# An antibody Fv against a DUF6948 domain

A tryptophan on one of the target's strands offers the largest side chain of this site, among neighbours that include an isoleucine, a tyrosine and several charged residues. The target is a DUF6948 domain-containing protein from Pseudomonadota, and the binder is an antibody Fv.

Target sequence: MVGSKVIVRTYSAGVWFGTLYAKDGEEVILQSARRMWRWWAAESISLSAVAIHGIRCDKSEICEEVGKVWMKAIEIIPCAPASVNSIEGAENAKAK

Starting design: VH: EVQLVESGGGLVQPGGSLRLSCAASGYTSRPSFINWVRQAPGKGLEWMGWILLANGDTIYADSVKGRFTFSLDTSKSTAYLQMNSLRAEDTAVYYCARNLLIDAFDYWGQGTLVTVSS VL: DIQMTQSPSSLSASVGDRVTITCKASQNVYNNLAWYQQKPGKAPKALIYSASSLQSGVPYRFSGSGSGTDFTLTISSLQPEDFATYYCQQNYDTPYTFGQGTKVEIK

Modelled complex:
Amino acid sequence: MVGSKVIVRTYSAGVWFGTLYAKDGEEVILQSARRMWRWWAAESISLSAVAIHGIRCDKSEICEEVGKVWMKAIEIIPCAPASVNSIEGAENAKAK
Amino acid sequence: EVQLVESGGGLVQPGGSLRLSCAASGYTSRPSFINWVRQAPGKGLEWMGWILLANGDTIYADSVKGRFTFSLDTSKSTAYLQMNSLRAEDTAVYYCARNLLIDAFDYWGQGTLVTVSS
Amino acid sequence: DIQMTQSPSSLSASVGDRVTITCKASQNVYNNLAWYQQKPGKAPKALIYSASSLQSGVPYRFSGSGSGTDFTLTISSLQPEDFATYYCQQNYDTPYTFGQGTKVEIK
């Protein structure tokens, strides 16, 4: 799982997509990470479906990439290639 | 306060082995890495890899992969660097250095000299 | 691997001078860039982390700037204790790599 593209849900710091760089219990460090401010599954309605099928870019808000970020994870979901391509292809969300 | 103390350096012949120690105190429960960094006489700094204190996961630089092994003894708060098949170009001062989470290497030991010479 | 190139390799300066050292990464390292000071016979000491954040206990005359591939360390008014070798380091991706160093000497 370390080295894989993952989606991480946190209790209070949102949902993130990135490469799992390191993990120590609940604490994770993600690399090349993007916060998913709003995520709309390409198929179905769950975060696990996002990990399988990706997002609807026209309805999702994916933030600008950061090099590394640490957080406390409540779930970590490995992403299928279709999901990785979908999320990486999303434009940066803009301030409103 | 975190302190790191290296030991175990000395003179060794080519092809030989040596084990370095990095005794540590003041660790936190957050992700902490012990990095091994070496500096050949009059040269710059070369990162050799890290070991994650929580679980012993390791990453090695290509220059030392296969010849050097990092390990931990958590009961002694000590990281080890086992060096095998030593070569003249391994002559350097060897440092251990800590980084917490994604931070810079904020604590370094004093260094220990390894000389590989016949 | 990410190559870090420092410039200049050495410089001479007087106490009170403004000193600027640059560091260029071969790839985007975002803000994952640190600066270290090393005096002869001593271990390196961290000055700057995350490109621009000052390490605790480091004098305010030191500052870091830049992101991505181009980074700068500035000493606003050089002091006698600042004559040393300075290294940048990327800590974005392994292998972590250092620049070749910049020696700052008294004029």

Nothing here is measured in a laboratory: every structure and every verdict on a mutant is a computed prediction. Numbering runs sequentially along each chain. Binder residues are marked heavy or light, and all others belong to the target.

At the start, the heavy chain covers that tryptophan, W70, along with Y21, A22, D24, E27 and I29. The light chain meets Y21, Q31, S32 and the stretch from E65 to K68. Each mutant is made from the working design, the best so far, and compared with it.

## CDR-L1 and the first two heavy loops

Should we expect heavy N55S/light Y30N to keep, gain or lose binding? It is predicted to lose a great deal. Beforehand, light Y30 hydrogen-bonds to E65 and lies along E65, V66 and G67, while heavy N55 only grazes K23. The mutant cannot be placed reliably. Losing the ring is a plausible cause, though the two replacements are not separated.

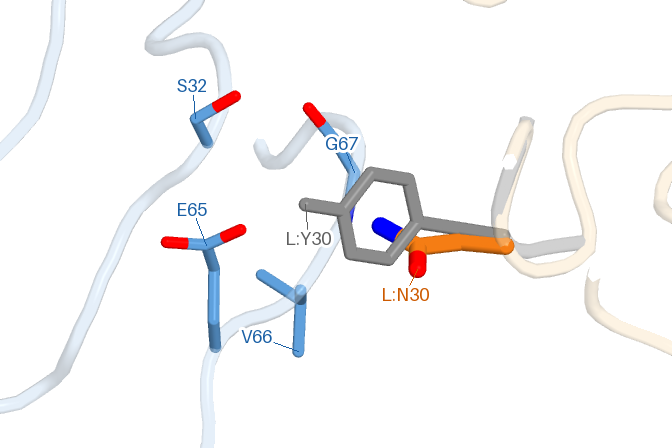
Light Y30N laid onto the earlier design's pose, with the old side chain gray, the new one orange and target S32, E65, V66 and G67 blue. Only one of the repeated predictions is pictured each time, with dashes for its possible hydrogen bonds; the text counts only contacts that most of the models share.

Does binding go down after heavy P31L? No, it is predicted to rise, and this becomes the working design. Proline touches only D24 and E27. Leucine also reaches A22, K23, V28 and I29 and makes a backbone hydrogen bond to E27, probably helped by the amide hydrogen that proline lacks.

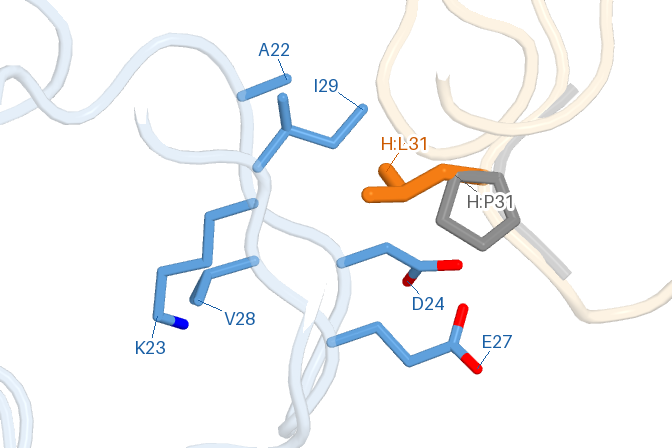
Heavy P31L with target A22, K23, D24, E27, V28 and I29.

## CDR-H3 and the light loops

How should we rate heavy L101V/light Y96F? Very harmful, most likely. Valine shortens a side chain that rests on W70, and phenylalanine lacks the hydroxyl that bonds to Y21 and K68. With no dependable structure for the mutant, we cannot say which matters more.

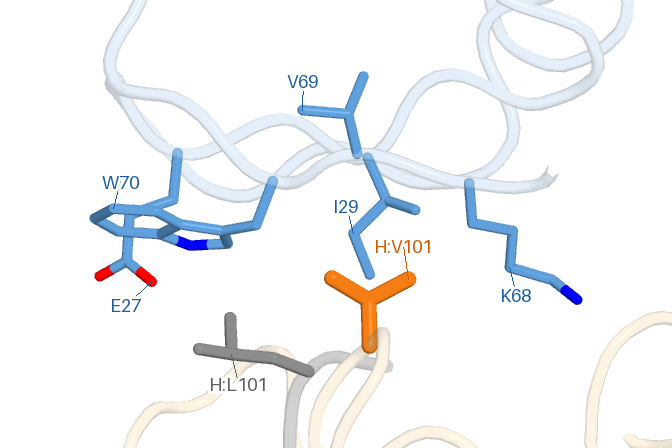
Heavy L101V with target E27, I29, K68, V69 and W70.

How does light D93L compare with the working design? It probably falls far short. The aspartate hydrogen-bonds to Q31, which a leucine side chain cannot do, and no convincing complex emerges. This position appears to need its polar group.

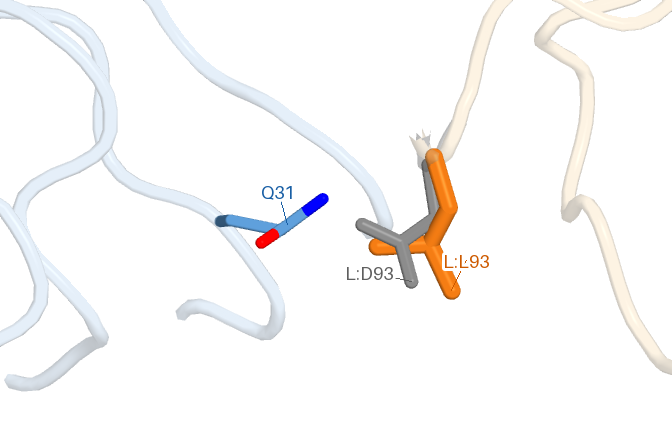
Light D93L beside target Q31.

Is light N32Y likely to keep, gain or lose binding? A large loss is predicted. The asparagine just brushes G67 and K68, and the mutant finds no reliable fit. Perhaps there is too little room for a ring.

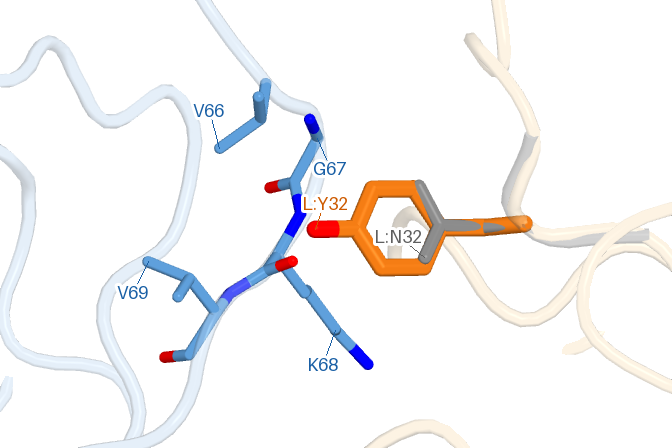
Light N32Y laid onto the earlier design's pose, with target V66 to V69.

## Around D24 and K68

Will heavy A54G lower binding? No, predicted binding rises, and the replacement is kept. Alanine rests against D24, whereas glycine hardly reaches it. Heavy N55 gains a hydrogen bond to the K23 backbone, although heavy R30 loses its salt bridge with E27 and heavy L31 loses its packing against K23. Glycine's flexibility may let the loop settle more comfortably.

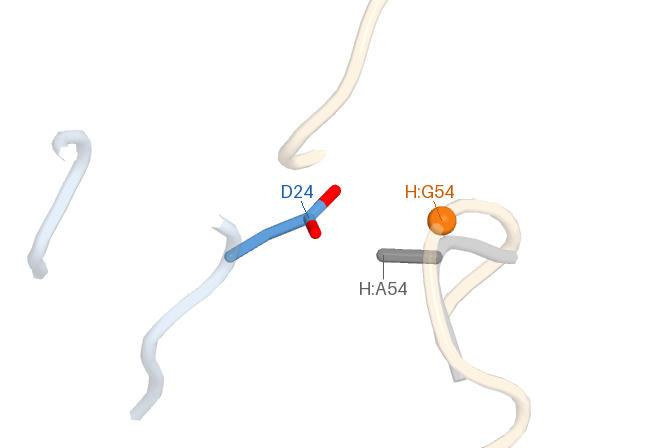
Heavy A54G beside target D24.

What rating does light N32K deserve? Most likely a strongly harmful one. Asparagine's faint contact with G67 and K68 again gives way to an uncertain placement. Extra length, or a positive charge near K68, could be responsible.

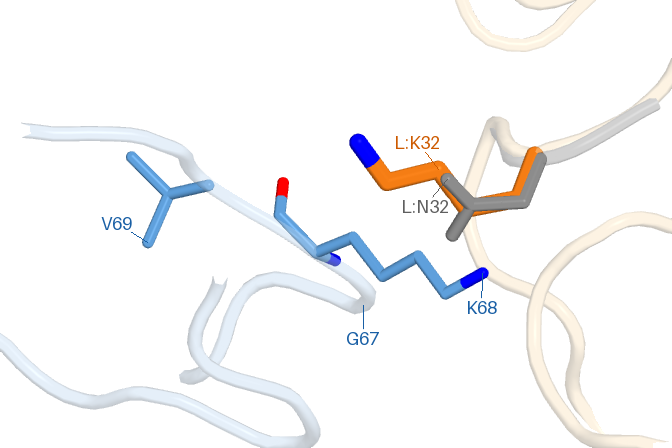
Light N32K laid onto the earlier design's pose, with target G67, K68 and V69.

How does heavy L31I/heavy N99E measure up? It probably outperforms the working design, and both replacements go forward. Isoleucine gives up V28 but recovers A22, K23 and the backbone bond to E27, which leucine no longer makes at this stage. Heavy N99 has no steady contact, while glutamate just reaches the oppositely charged K68. Heavy R30 regains E27 and W70, and light Y92 loses its backbone bond to K68. Neither replacement can be credited alone.

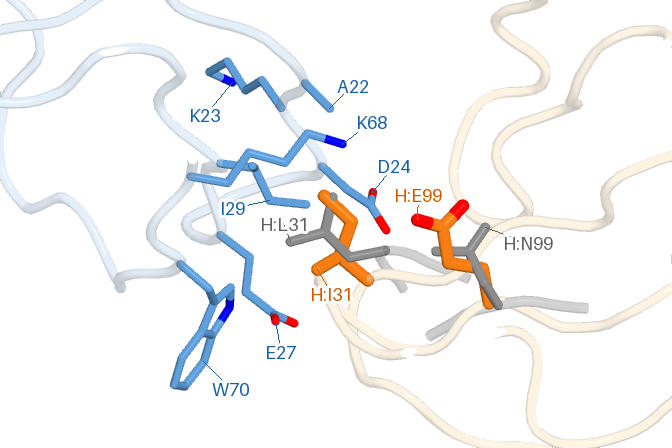
Heavy L31I/heavy N99E with target A22, K23, D24, E27, I29, K68 and W70.

## The light tyrosines and CDR-H1

Would heavy S29K/light Y96L keep, gain or lose binding? It is expected to keep about the same, so the working design stays. Heavy position 29 skims E27 either way. Leucine drops the hydrogen bonds to Y21 and K68, and the heavy R30 salt bridge goes too. The contacts do not explain why this costs so little.

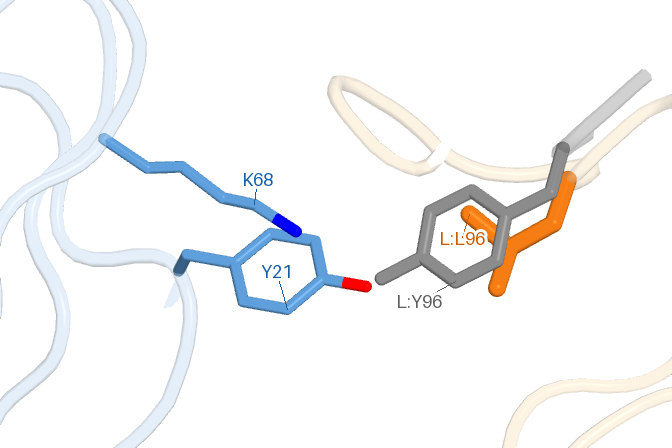
Light Y96L with target Y21 and K68.

Does binding fall with heavy L52I/light Y92H? Yes, it is predicted to fall. Histidine keeps tyrosine's contacts with Q31 and G67 but misses the hydrogen bond to S32, and heavy R30 loses its salt bridge. Heavy I52 leans on D24 where leucine grazed K23, and light Y96 gains packing against Y21, apparently without making up the difference.

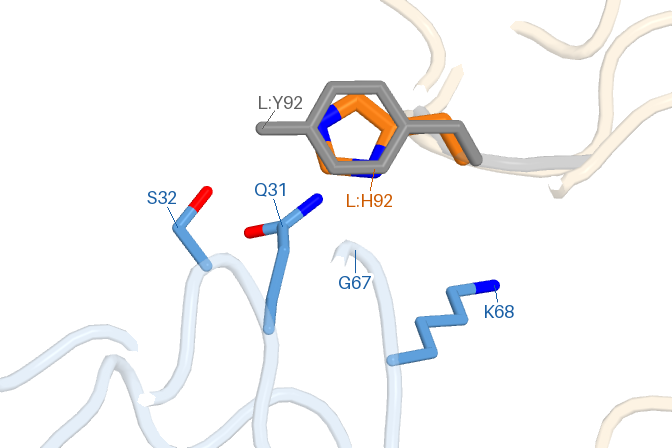
Light Y92H with target Q31, S32, G67 and K68.

How would you rate heavy I31P/light N32K? Harmful, most likely. Proline shrinks isoleucine's broad contact to E27 alone and loses the backbone bond. Lysine lies against K68, and light Y92 recovers its backbone bond there. Why this pair holds a defined position when light N32K alone did not is unclear, though the working design has changed in between.

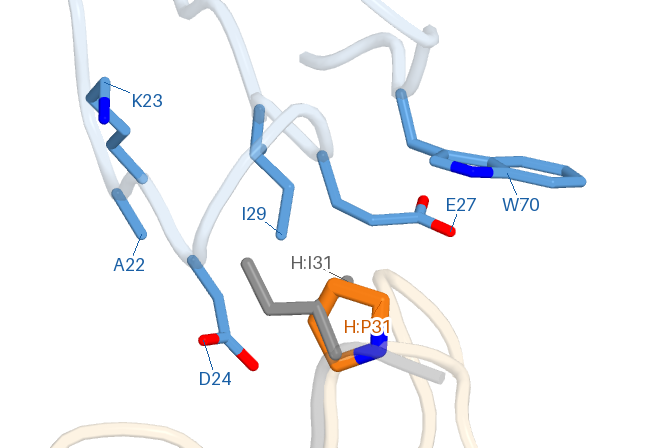
Heavy I31P with target A22, K23, D24, E27, I29 and W70.

Where does light Y96R stand against the working design? Probably far below it. Tyrosine bonds to Y21 and K68, while the arginine mutant yields no trustworthy complex. Since leucine was tolerated here in a pair, repulsion from K68 is a likelier explanation than the missing hydrogen bonds.

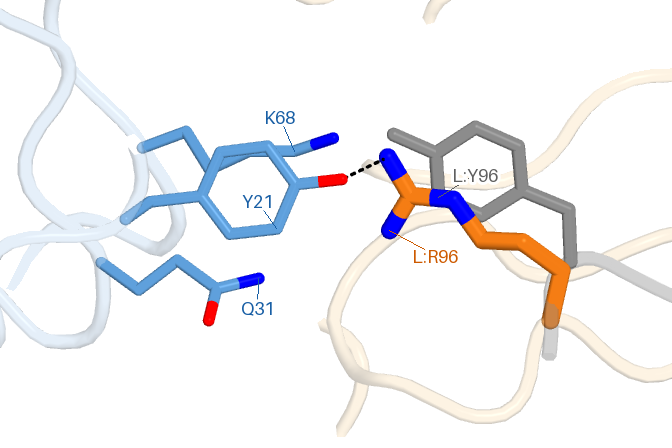
Light Y96R with target Y21, Q31 and K68.

Do you expect light Y30L to keep, gain or lose binding? The predicted loss is large. Leucine still covers E65, V66 and G67, but tyrosine's hydrogen bond to E65 is gone. Light N32 moves against G67, and light Y92 bonds to E65 while losing its packing on Q31. This single replacement suggests that greasy contact alone cannot stand in for the ring and hydroxyl.

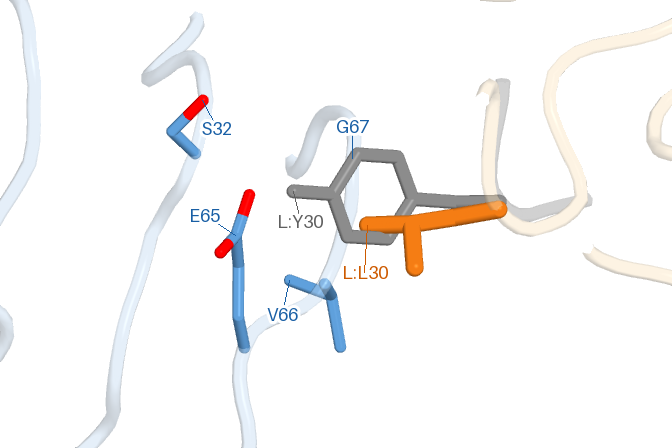
Light Y30L with target S32, E65, V66 and G67.

Is binding lower after heavy I31V/heavy N55I? Yes, according to the prediction. Valine, one carbon smaller, retains only the contacts with E27. Heavy I55 merely brushes K23 and D24, without asparagine's bond to the K23 backbone. Either loss could account for the decline.

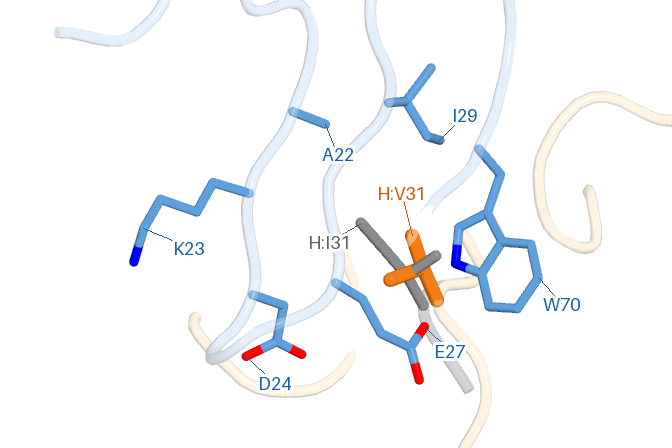
Heavy I31V with target A22, K23, D24, E27, I29 and W70.

## E27 and CDR-L3

What is the verdict on heavy R30K/light Y92W? Harmful, in all likelihood. Lysine keeps arginine's charge but neither its salt bridge with E27 nor its contact with W70. Tryptophan holds Q31 and G67, trading the S32 hydrogen bond for one to the G67 backbone. The blame cannot be divided between them.

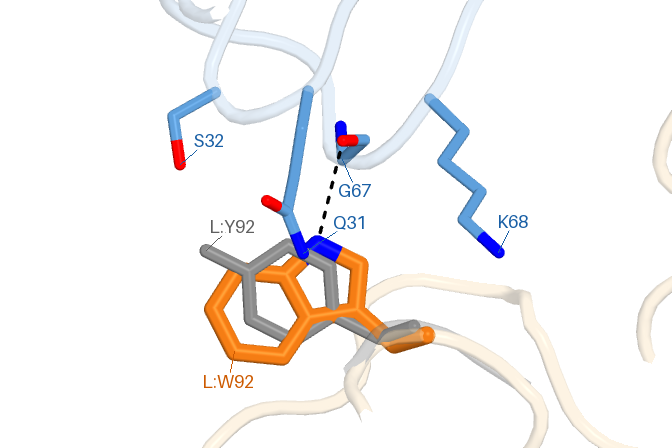
Light Y92W with target Q31, S32, G67 and K68.

How does heavy L101R/light N91Y fare against the working design? It probably does better, and both replacements are kept. Arginine lies on W70 as leucine did and adds a salt bridge with E27, while heavy R30 relinquishes both contacts. Light Y91 preserves asparagine's backbone bond to K68. Arginine seems well suited to an aromatic ring beside an acid, but its contribution is not isolated.

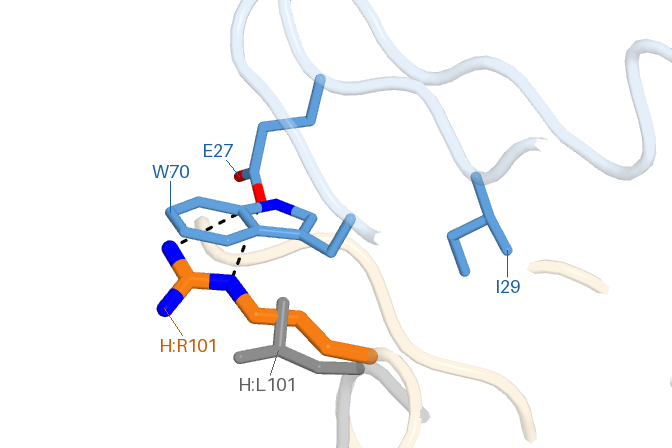
Heavy L101R with target E27, I29 and W70.

## The whole interface

The best design carries heavy P31I/A54G/N99E/L101R and light N91Y. It is predicted to bind far better than the start, with a confidently modelled interface.

Final design: VH: EVQLVESGGGLVQPGGSLRLSCAASGYTSRISFINWVRQAPGKGLEWMGWILLGNGDTIYADSVKGRFTFSLDTSKSTAYLQMNSLRAEDTAVYYCARELRIDAFDYWGQGTLVTVSS VL: DIQMTQSPSSLSASVGDRVTITCKASQNVYNNLAWYQQKPGKAPKALIYSASSLQSGVPYRFSGSGSGTDFTLTISSLQPEDFATYYCQQYYDTPYTFGQGTKVEIK

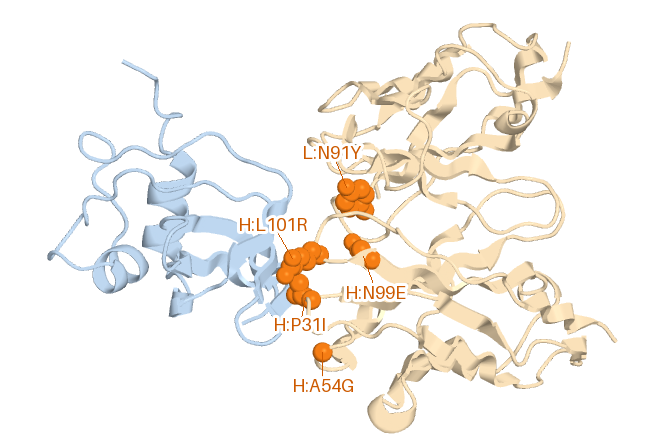
The final complex, with the target pale blue, the binder pale orange and side chains that differ from the start as orange spheres.

What does this target want? On the heavy chain, the predictions favor isoleucine or leucine at 31, spanning A22 to I29 and bonding to E27 through the backbone, and glycine at 54 beside a hydrogen-bonding N55. Heavy R101, favored together with light Y91, serves both E27 and W70. Heavy F33, W50 and I102 supply aromatic and aliphatic packing, though no mutant tests them.

On the light chain, the predictions favor tyrosine at 30 for E65, aspartate at 93 for Q31 and, less certainly, tyrosine at 92 for S32. They argue against tyrosine or lysine at light 32 and arginine at light 96, both positions close to K68, and against proline at heavy 31.